# An antibody Fv against archaeal tRNA (pseudouridine(54)-N(1))-methyltransferase

The surface this Fv covers on archaeal tRNA (pseudouridine(54)-N(1))-methyltransferase comprises the end of an acidic helix, neighbouring strands and loops, and both chain termini. All structures and all shifts in binding described here come from computation, and none has been checked by experiment.

Target: MRAFLVIGHKFKGEINLNDLPGSGRIDVIARCINAAIFLSHNIRRDVLFFAYFPQINARLRIDSSQVKYLNPDERSTAALIRNAILKLGESEIKSSPGFYIKRASFEEVLNEIAEIGNVYYLREDGKDIRELEFPANASFVLSDSVNMSEDEEKLVDKYADDIVTVGPKIILASHAISIVHNELDRRFP

Starting Fv: VH: QVQLVQSGGGVVQPRRSLRLSCAASGFTLDVLSMHWVRQAPGKGLEWVAVILTLVNLQYYADSVKGRFTVSRDNSKNTLYLQMNSLRAEDTSVYYCARELRVKDKHRNKSRILDTWGQGTLVTVSS VL: QPVLTQPPSASGSPGQRVTISCSGSSSRGLGPRPNWYQQLPGTAPKLLIYSNNIRPSGVPDRFSGSKSGTSASLAISGLQSEDEAVYYCAALDNSRNFSVVFGGGTKLTVL

The predicted pose of the binder on its target:
Amino acid sequence: MRAFLVIGHKFKGEINLNDLPGSGRIDVIARCINAAIFLSHNIRRDVLFFAYFPQINARLRIDSSQVKYLNPDERSTAALIRNAILKLGESEIKSSPGFYIKRASFEEVLNEIAEIGNVYYLREDGKDIRELEFPANASFVLSDSVNMSEDEEKLVDKYADDIVTVGPKIILASHAISIVHNELDRRFP
Amino acid sequence: QVQLVQSGGGVVQPRRSLRLSCAASGFTLDVLSMHWVRQAPGKGLEWVAVILTLVNLQYYADSVKGRFTVSRDNSKNTLYLQMNSLRAEDTSVYYCARELRVKDKHRNKSRILDTWGQGTLVTVSS
Amino acid sequence: QPVLTQPPSASGSPGQRVTISCSGSSSRGLGPRPNWYQQLPGTAPKLLIYSNNIRPSGVPDRFSGSKSGTSASLAISGLQSEDEAVYYCAALDNSRNFSVVFGGGTKLTVL
Repeated sequence: MRAFLVIGHKFKGEINLNDLPGSGRIDVIARCINAAIFLSHNIRRDVLFFAYFPQINARLRIDSSQVKYLNPDERSTAALIRNAILKLGESEIKSSPGFYIKRASFEEVLNEIAEIGNVYYLREDGKDIRELEFPANASFVLSDSVNMSEDEEKLVDKYADDIVTVGPKIILASHAISIVHNELDRRFP
Repeated sequence: QVQLVQSGGGVVQPRRSLRLSCAASGFTLDVLSMHWVRQAPGKGLEWVAVILTLVNLQYYADSVKGRFTVSRDNSKNTLYLQMNSLRAEDTSVYYCARELRVKDKHRNKSRILDTWGQGTLVTVSS
Repeated sequence: QPVLTQPPSASGSPGQRVTISCSGSSSRGLGPRPNWYQQLPGTAPKLLIYSNNIRPSGVPDRFSGSKSGTSASLAISGLQSEDEAVYYCAALDNSRNFSVVFGGGTKLTVL
């Protein structure tokens, strides 16, 4: 099981399907979902994708083993996110196959990913991913295009088992997810 | 202090159902994964099922998938195994076990089954 | 699923050193941090060694673990009659579905 937690800092709860970047950068989240779940001719069935939206205290969980209507394009992915957000409440609700939405604190989501596996904070100043041993079940925390706040970093540091870099260049969150997958696929084919 | 007390075993006919209970004390069934492991008479240990509590996910061995269901009741601090469509090969001592994630000297985390219930015998015979 | 192979039995006299092997089908089959469990007659299994070579509190220092490639070993030095039990190796860190893979168990007889 591989879990990915991406923080959508700018998202305020509204999605215009004709302007995803103008919808609190939900395009970043949609690309991360694509990178986490899709292969060329198949989908991964061992991925739990988490998005946390601090401005609305929302946690989206996507179970790749259950998804049916997820397509690799950003617009159709954002449509499923929008449907989930419309059902946001205090209790977890299944908005579509594999999509689960609830109100949560950031710490509650960190507890969820810690239950899945060891927690790795992806940051450019971390240890090289090629030099680390990983268990088969691992969780990865990434920010979107916005750096984490000091309070967010303190919470992540409390739960993180290590800080990891995927390479020497600053790259898109979705590309970092692909590199994590490639490294783990070599170890757990 | 930390203890798992099991109940609900017995002799049952094939194709019938039985529910096992595993009551926890000294800790709460809140953030920890819980397992069921069985042992047929004179045989080794066989993993049966796990429940991840926070994400509410369950995984099963292929031999029991679709027939067994693991669940919990937080108000009673109790883990359950619902066994349906029982077969002669399900005859075993069933253990519940608590999973912890522990750091070693090198800060590596390992999964361990640190606390086991006493075991409950289930016999499936005509 | 990975398969962990153990000898079905082992024996030794009191005071001797005994080793129990555990082999995976590949180095991946064991994972990086295999565990060992002791099952005394008529009791539930008990954690004996974790993370390859670490003893939980209350386990005597005459129990030790090691790993090399596709094989792990449990060593018992200064063998005592109370060590007569079944010993299981386990792989928990190499399971994608949070499952636990146990070896077949080794019955240790103290002569």

The prefixes H: and L: mark the binder's heavy and light chains, and unprefixed residues belong to the target. Numbering runs sequentially along each chain and follows no antibody scheme.

## The heavy-chain loops around the helix and Asp161

Trial 1 makes H:p.Leu52Ile in CDR-H2, where the leucine rests against Glu115. The variant ranks level with the starting design, which remains the current lead. Isoleucine keeps that contact. Nearby, H:Val55 gains Phe50 and Arg61 but loses Ile116 and its hydrogen bond to Glu115, while H:Arg101 bonds to the Ala114 backbone. These exchanges may cancel out.

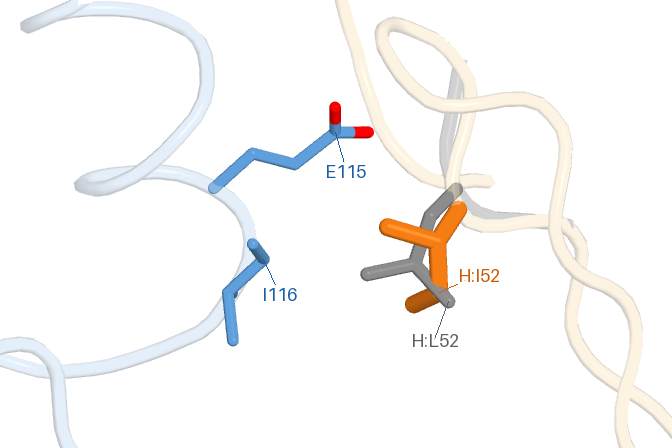
H:p.Leu52Ile beside Glu115 and Ile116, with the old side chain gray, the new one orange and target residues blue. Dashes in these pictures mark polar contacts in a single prediction; the discussion ignores those that don't recur across predictions.

Trial 2 tests H:p.Lys103Arg in CDR-H3, at a lysine that only grazes Asp161. The ranking is essentially unchanged, and the edit is dropped. Arginine forms a salt bridge with Asp161, but H:Lys109 already pairs with that carboxylate, so a second partner may add little.

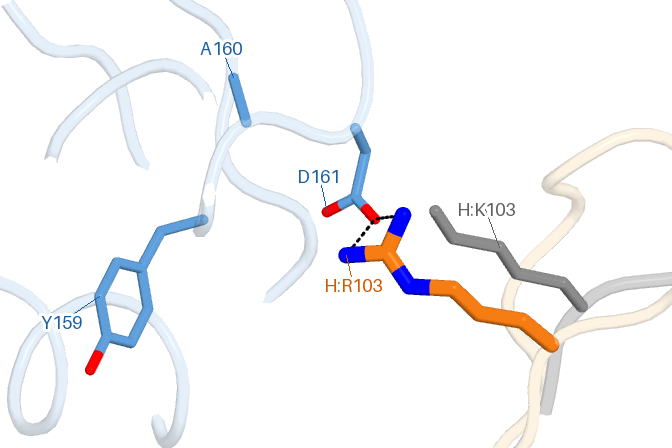
H:p.Lys103Arg with Tyr159, Ala160 and Asp161.

In trial 3, H:p.Val55Ile alters a CDR-H2 residue that lies against Glu112 and Ile116 and makes a backbone hydrogen bond to Glu115. It is expected neither to help nor to hurt, so valine stays. Isoleucine makes the same contacts, its extra carbon apparently finding nothing new.

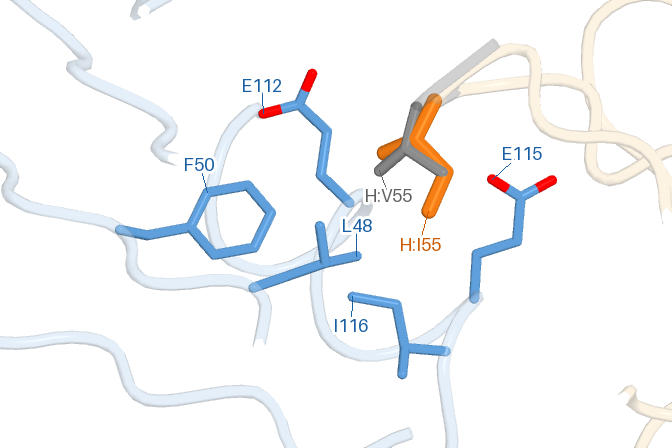
H:p.Val55Ile among Leu48, Phe50, Glu112, Glu115 and Ile116.

Trial 4 introduces H:p.Val31Tyr at a CDR-H1 position with no persistent target contact. It ranks alongside the current lead and is not kept. Tyrosine also fails to engage the target, which probably explains the tolerance.

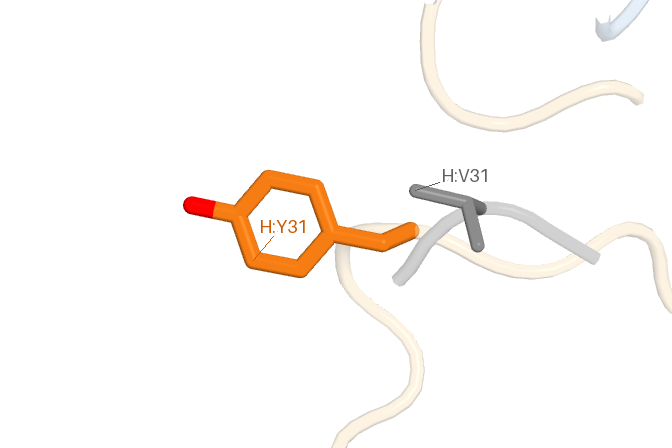
H:p.Val31Tyr, with no target residue near enough to draw.

Trial 5 combines H:p.Val31Tyr, off the contact surface, with H:p.Val55Asn, at the valine touching Glu112 and Ile116. The predicted loss is large, and the variant cannot be placed reliably on the target. Since the tyrosine alone is neutral, asparagine is the likelier cause: its amide would be costly to shield from water beside Ile116.

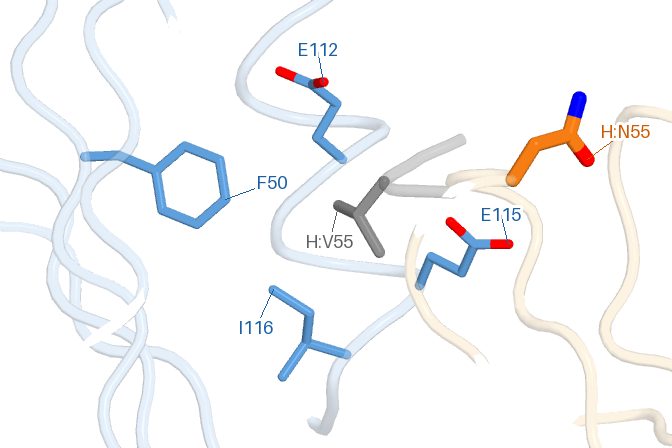
H:p.Val55Asn, overlaid on the earlier design's pose, with Phe50, Glu112, Glu115 and Ile116.

## CDR-H2 and CDR-L1

Trial 6 pairs H:p.Val55Leu, at the same helix-facing valine, with L:p.Pro32Asp, at a CDR-L1 proline that brushes Glu133. The pair ranks higher, and both edits enter the current lead. Leucine retains the valine's contacts and adds Phe50, whereas the aspartate has no lasting partner. Branching farther from the backbone may let leucine reach the ring where isoleucine does not, but neither edit is tested alone, so the credit cannot be assigned.

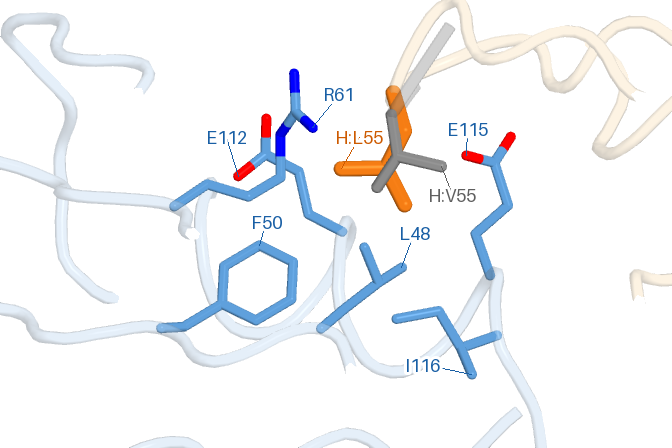
H:p.Val55Leu among Leu48, Phe50, Arg61, Glu112, Glu115 and Ile116.

Trial 7 brings together H:p.Leu32Tyr, at a CDR-H1 residue without a regular contact, and H:p.Thr53Arg, at a CDR-H2 residue with a backbone hydrogen bond to Glu115. The combination ranks lower. Tyrosine stays unengaged, and arginine loses the bond and merely skims Glu115. That loss is a plausible cause, though the tyrosine could also disturb the loops.

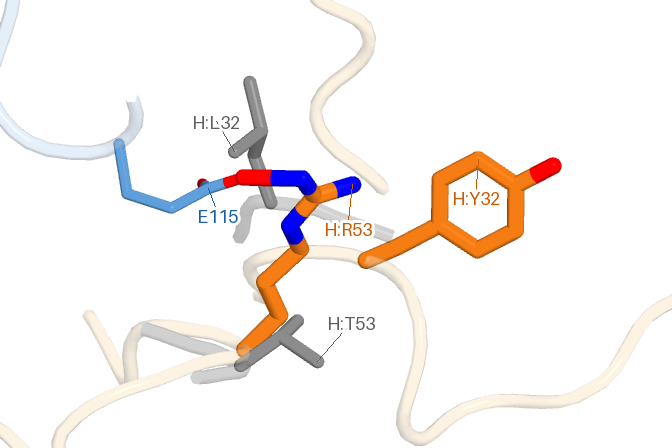
H:p.Thr53Arg and H:p.Leu32Tyr with Glu115.

In trial 8, L:p.Arg28Leu replaces a CDR-L1 arginine that, in the current lead, leans on Arg187 and hydrogen-bonds to its backbone. The edit is expected to hurt badly. Leucine holds no stable contact, suggesting that this spot near the target's C-terminus needs the reach and hydrogen-bond donors of arginine.

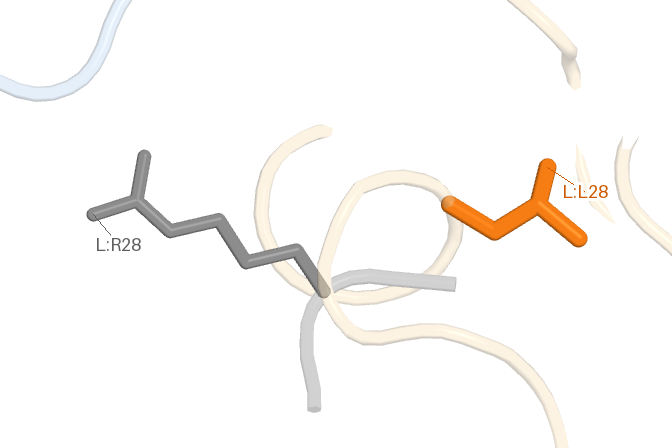
L:p.Arg28Leu, with the old binder overlaid on the new pose and no target residue near enough to draw.

Trial 9 makes H:p.Leu54Phe, where the leucine lies across Asn111, Glu112 and Glu115 and has a backbone hydrogen bond to the last. The result is a predicted loss. Phenylalanine keeps those contacts, but the Fv shifts and H:Tyr59 comes away from Met1. The larger, rigid ring seems to fit only at the expense of packing elsewhere.

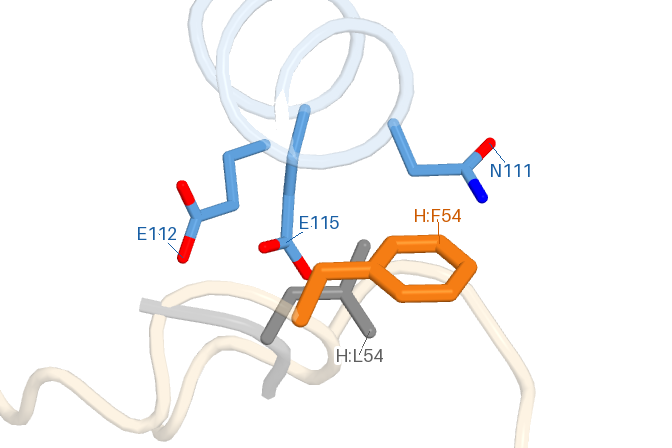
H:p.Leu54Phe with Asn111, Glu112 and Glu115.

## The CDR3 loops and the Glu133 to Ala136 segment

Trial 10 tests L:p.Asn94Phe in CDR-L3, where asparagine makes only glancing contact with Pro135, Ala136 and Phe188. The ranking hardly moves, and asparagine is retained. The ring just grazes Ala136, so it probably buries little surface. A new main-chain hydrogen bond between L:Arg96 and Met1 brings no evident net benefit.

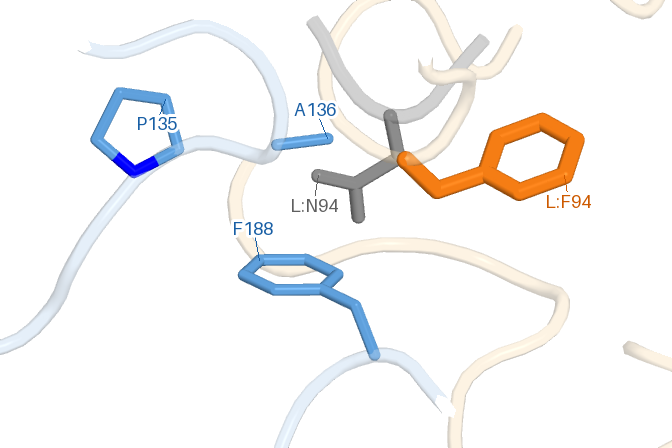
L:p.Asn94Phe with Pro135, Ala136 and Phe188.

Trial 11 places H:p.Ser110Lys in CDR-H3, at a serine with no consistent target partner. It gives a predicted gain and joins the current lead. The lysine has no consistent partner either, but L:Arg33 now forms a salt bridge with Glu133. The effect may be indirect, through loop positioning or general attraction to an acidic surface; the contacts do not settle it.

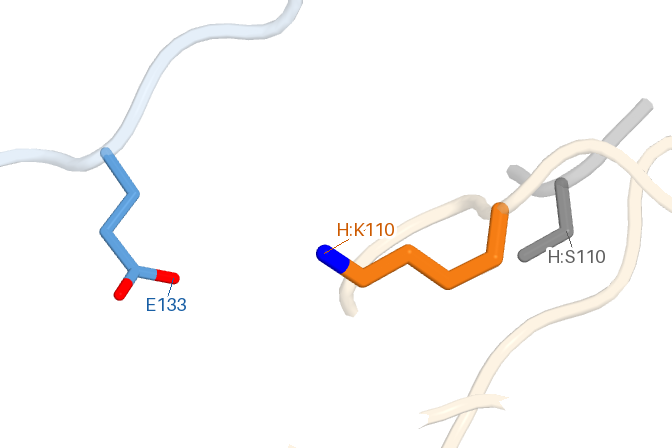
H:p.Ser110Lys with Glu133.

## The patch around Phe50, Ile116 and Met1

In trial 12, H:p.Leu55Arg changes the leucine that sits against Phe50, Glu112 and Ile116. The variant ranks far lower. No dependable bound arrangement emerges, so its contacts cannot be read. Together with the asparagine result, this suggests that the site needs a nonpolar side chain despite the flanking glutamates. Nearby Arg61 may also repel the new charge.

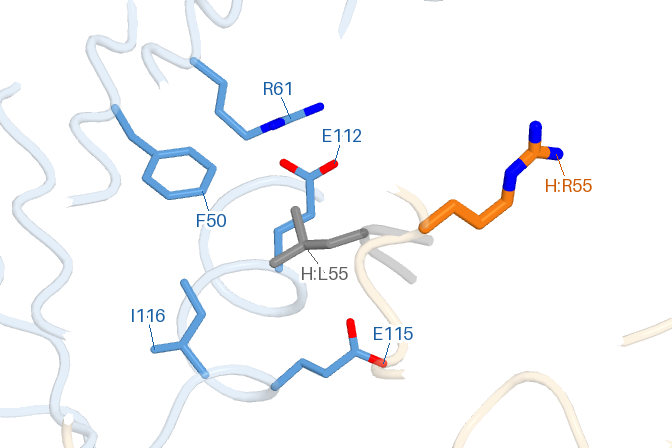
H:p.Leu55Arg, overlaid on the earlier design's pose, with Phe50, Arg61, Glu112, Glu115 and Ile116.

Trial 13 makes H:p.Tyr59Ile, at the CDR-H2 tyrosine resting on Met1. This is expected to hurt. Isoleucine loses the contact, probably because it is too short to replace the ring against the methionine. L:Arg96 gains a salt bridge with Asp46, but also approaches the like charge of Arg2.

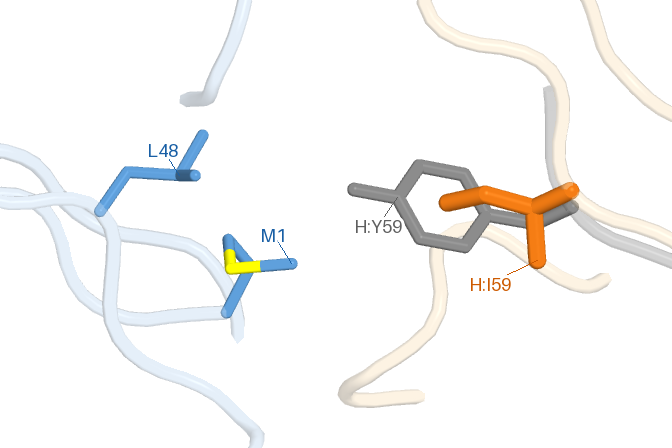
H:p.Tyr59Ile with Met1 and Leu48.

Trial 14 introduces L:p.Phe98Leu in CDR-L3, where the ring touches Met1, Ile116 and Asn137. It ranks higher and becomes the current lead. Leucine gives up Met1, keeps the other contacts and adds a backbone hydrogen bond to Asn137. A smaller side chain may let the loop settle closer to that strand.

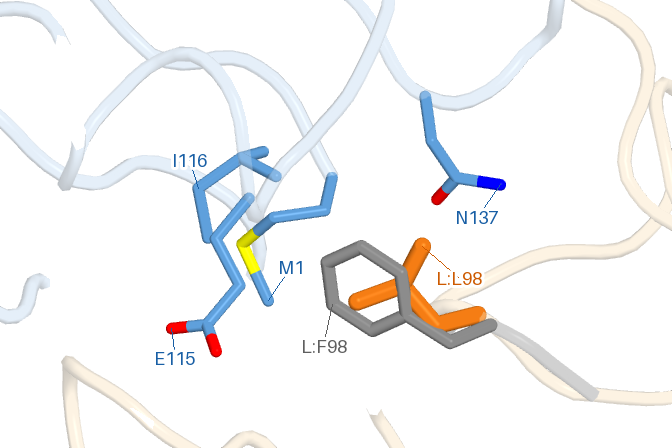
L:p.Phe98Leu with Met1, Glu115, Ile116 and Asn137.

## The interface as a whole

The best design comes from trial 14 and carries H:p.Val55Leu, H:p.Ser110Lys, L:p.Pro32Asp and L:p.Phe98Leu. It ranks far higher than the start, and its interface is predicted with confidence.

Final Fv: VH: QVQLVQSGGGVVQPRRSLRLSCAASGFTLDVLSMHWVRQAPGKGLEWVAVILTLLNLQYYADSVKGRFTVSRDNSKNTLYLQMNSLRAEDTSVYYCARELRVKDKHRNKKRILDTWGQGTLVTVSS VL: QPVLTQPPSASGSPGQRVTISCSGSSSRGLGDRPNWYQQLPGTAPKLLIYSNNIRPSGVPDRFSGSKSGTSASLAISGLQSEDEAVYYCAALDNSRNLSVVFGGGTKLTVL

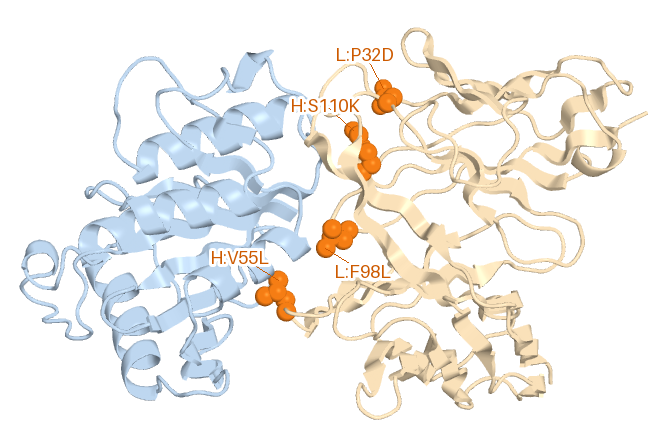
The final complex, with the target pale blue, the binder pale orange and side chains that differ from the start as orange spheres.

On the heavy-chain side, the predictions favor a CDR-H2 that holds Glu115 through backbone hydrogen bonds at H:Thr53, H:Leu54 and H:Leu55. Position H:55 needs an aliphatic side chain, with leucine reaching Phe50 in the best design. Leucine is preferred to phenylalanine at H:54, and tyrosine to isoleucine at H:59, against Met1. H:Arg101 bonds to the backbone at the helix end and H:Lys109 pairs with Asp161, although neither is tested by an edit.

The light chain follows Glu133 to Asn137, with backbone hydrogen bonds from L:Leu30 and CDR-L3 and a salt bridge from L:Arg33. Here the predictions favor leucine over phenylalanine at L:98, along with lysine at H:110 in CDR-H3. They also favor keeping L:Arg28, even though it is not among the final model's regular contacts.

The changes to avoid are polar or charged residues at H:55, an aromatic ring at H:54, leucine at L:28 and probably anything that disturbs the H:Thr53 backbone. Aromatic rings at the fringe, at H:31 or L:94, and a second salt bridge to Asp161 bring no predicted gain.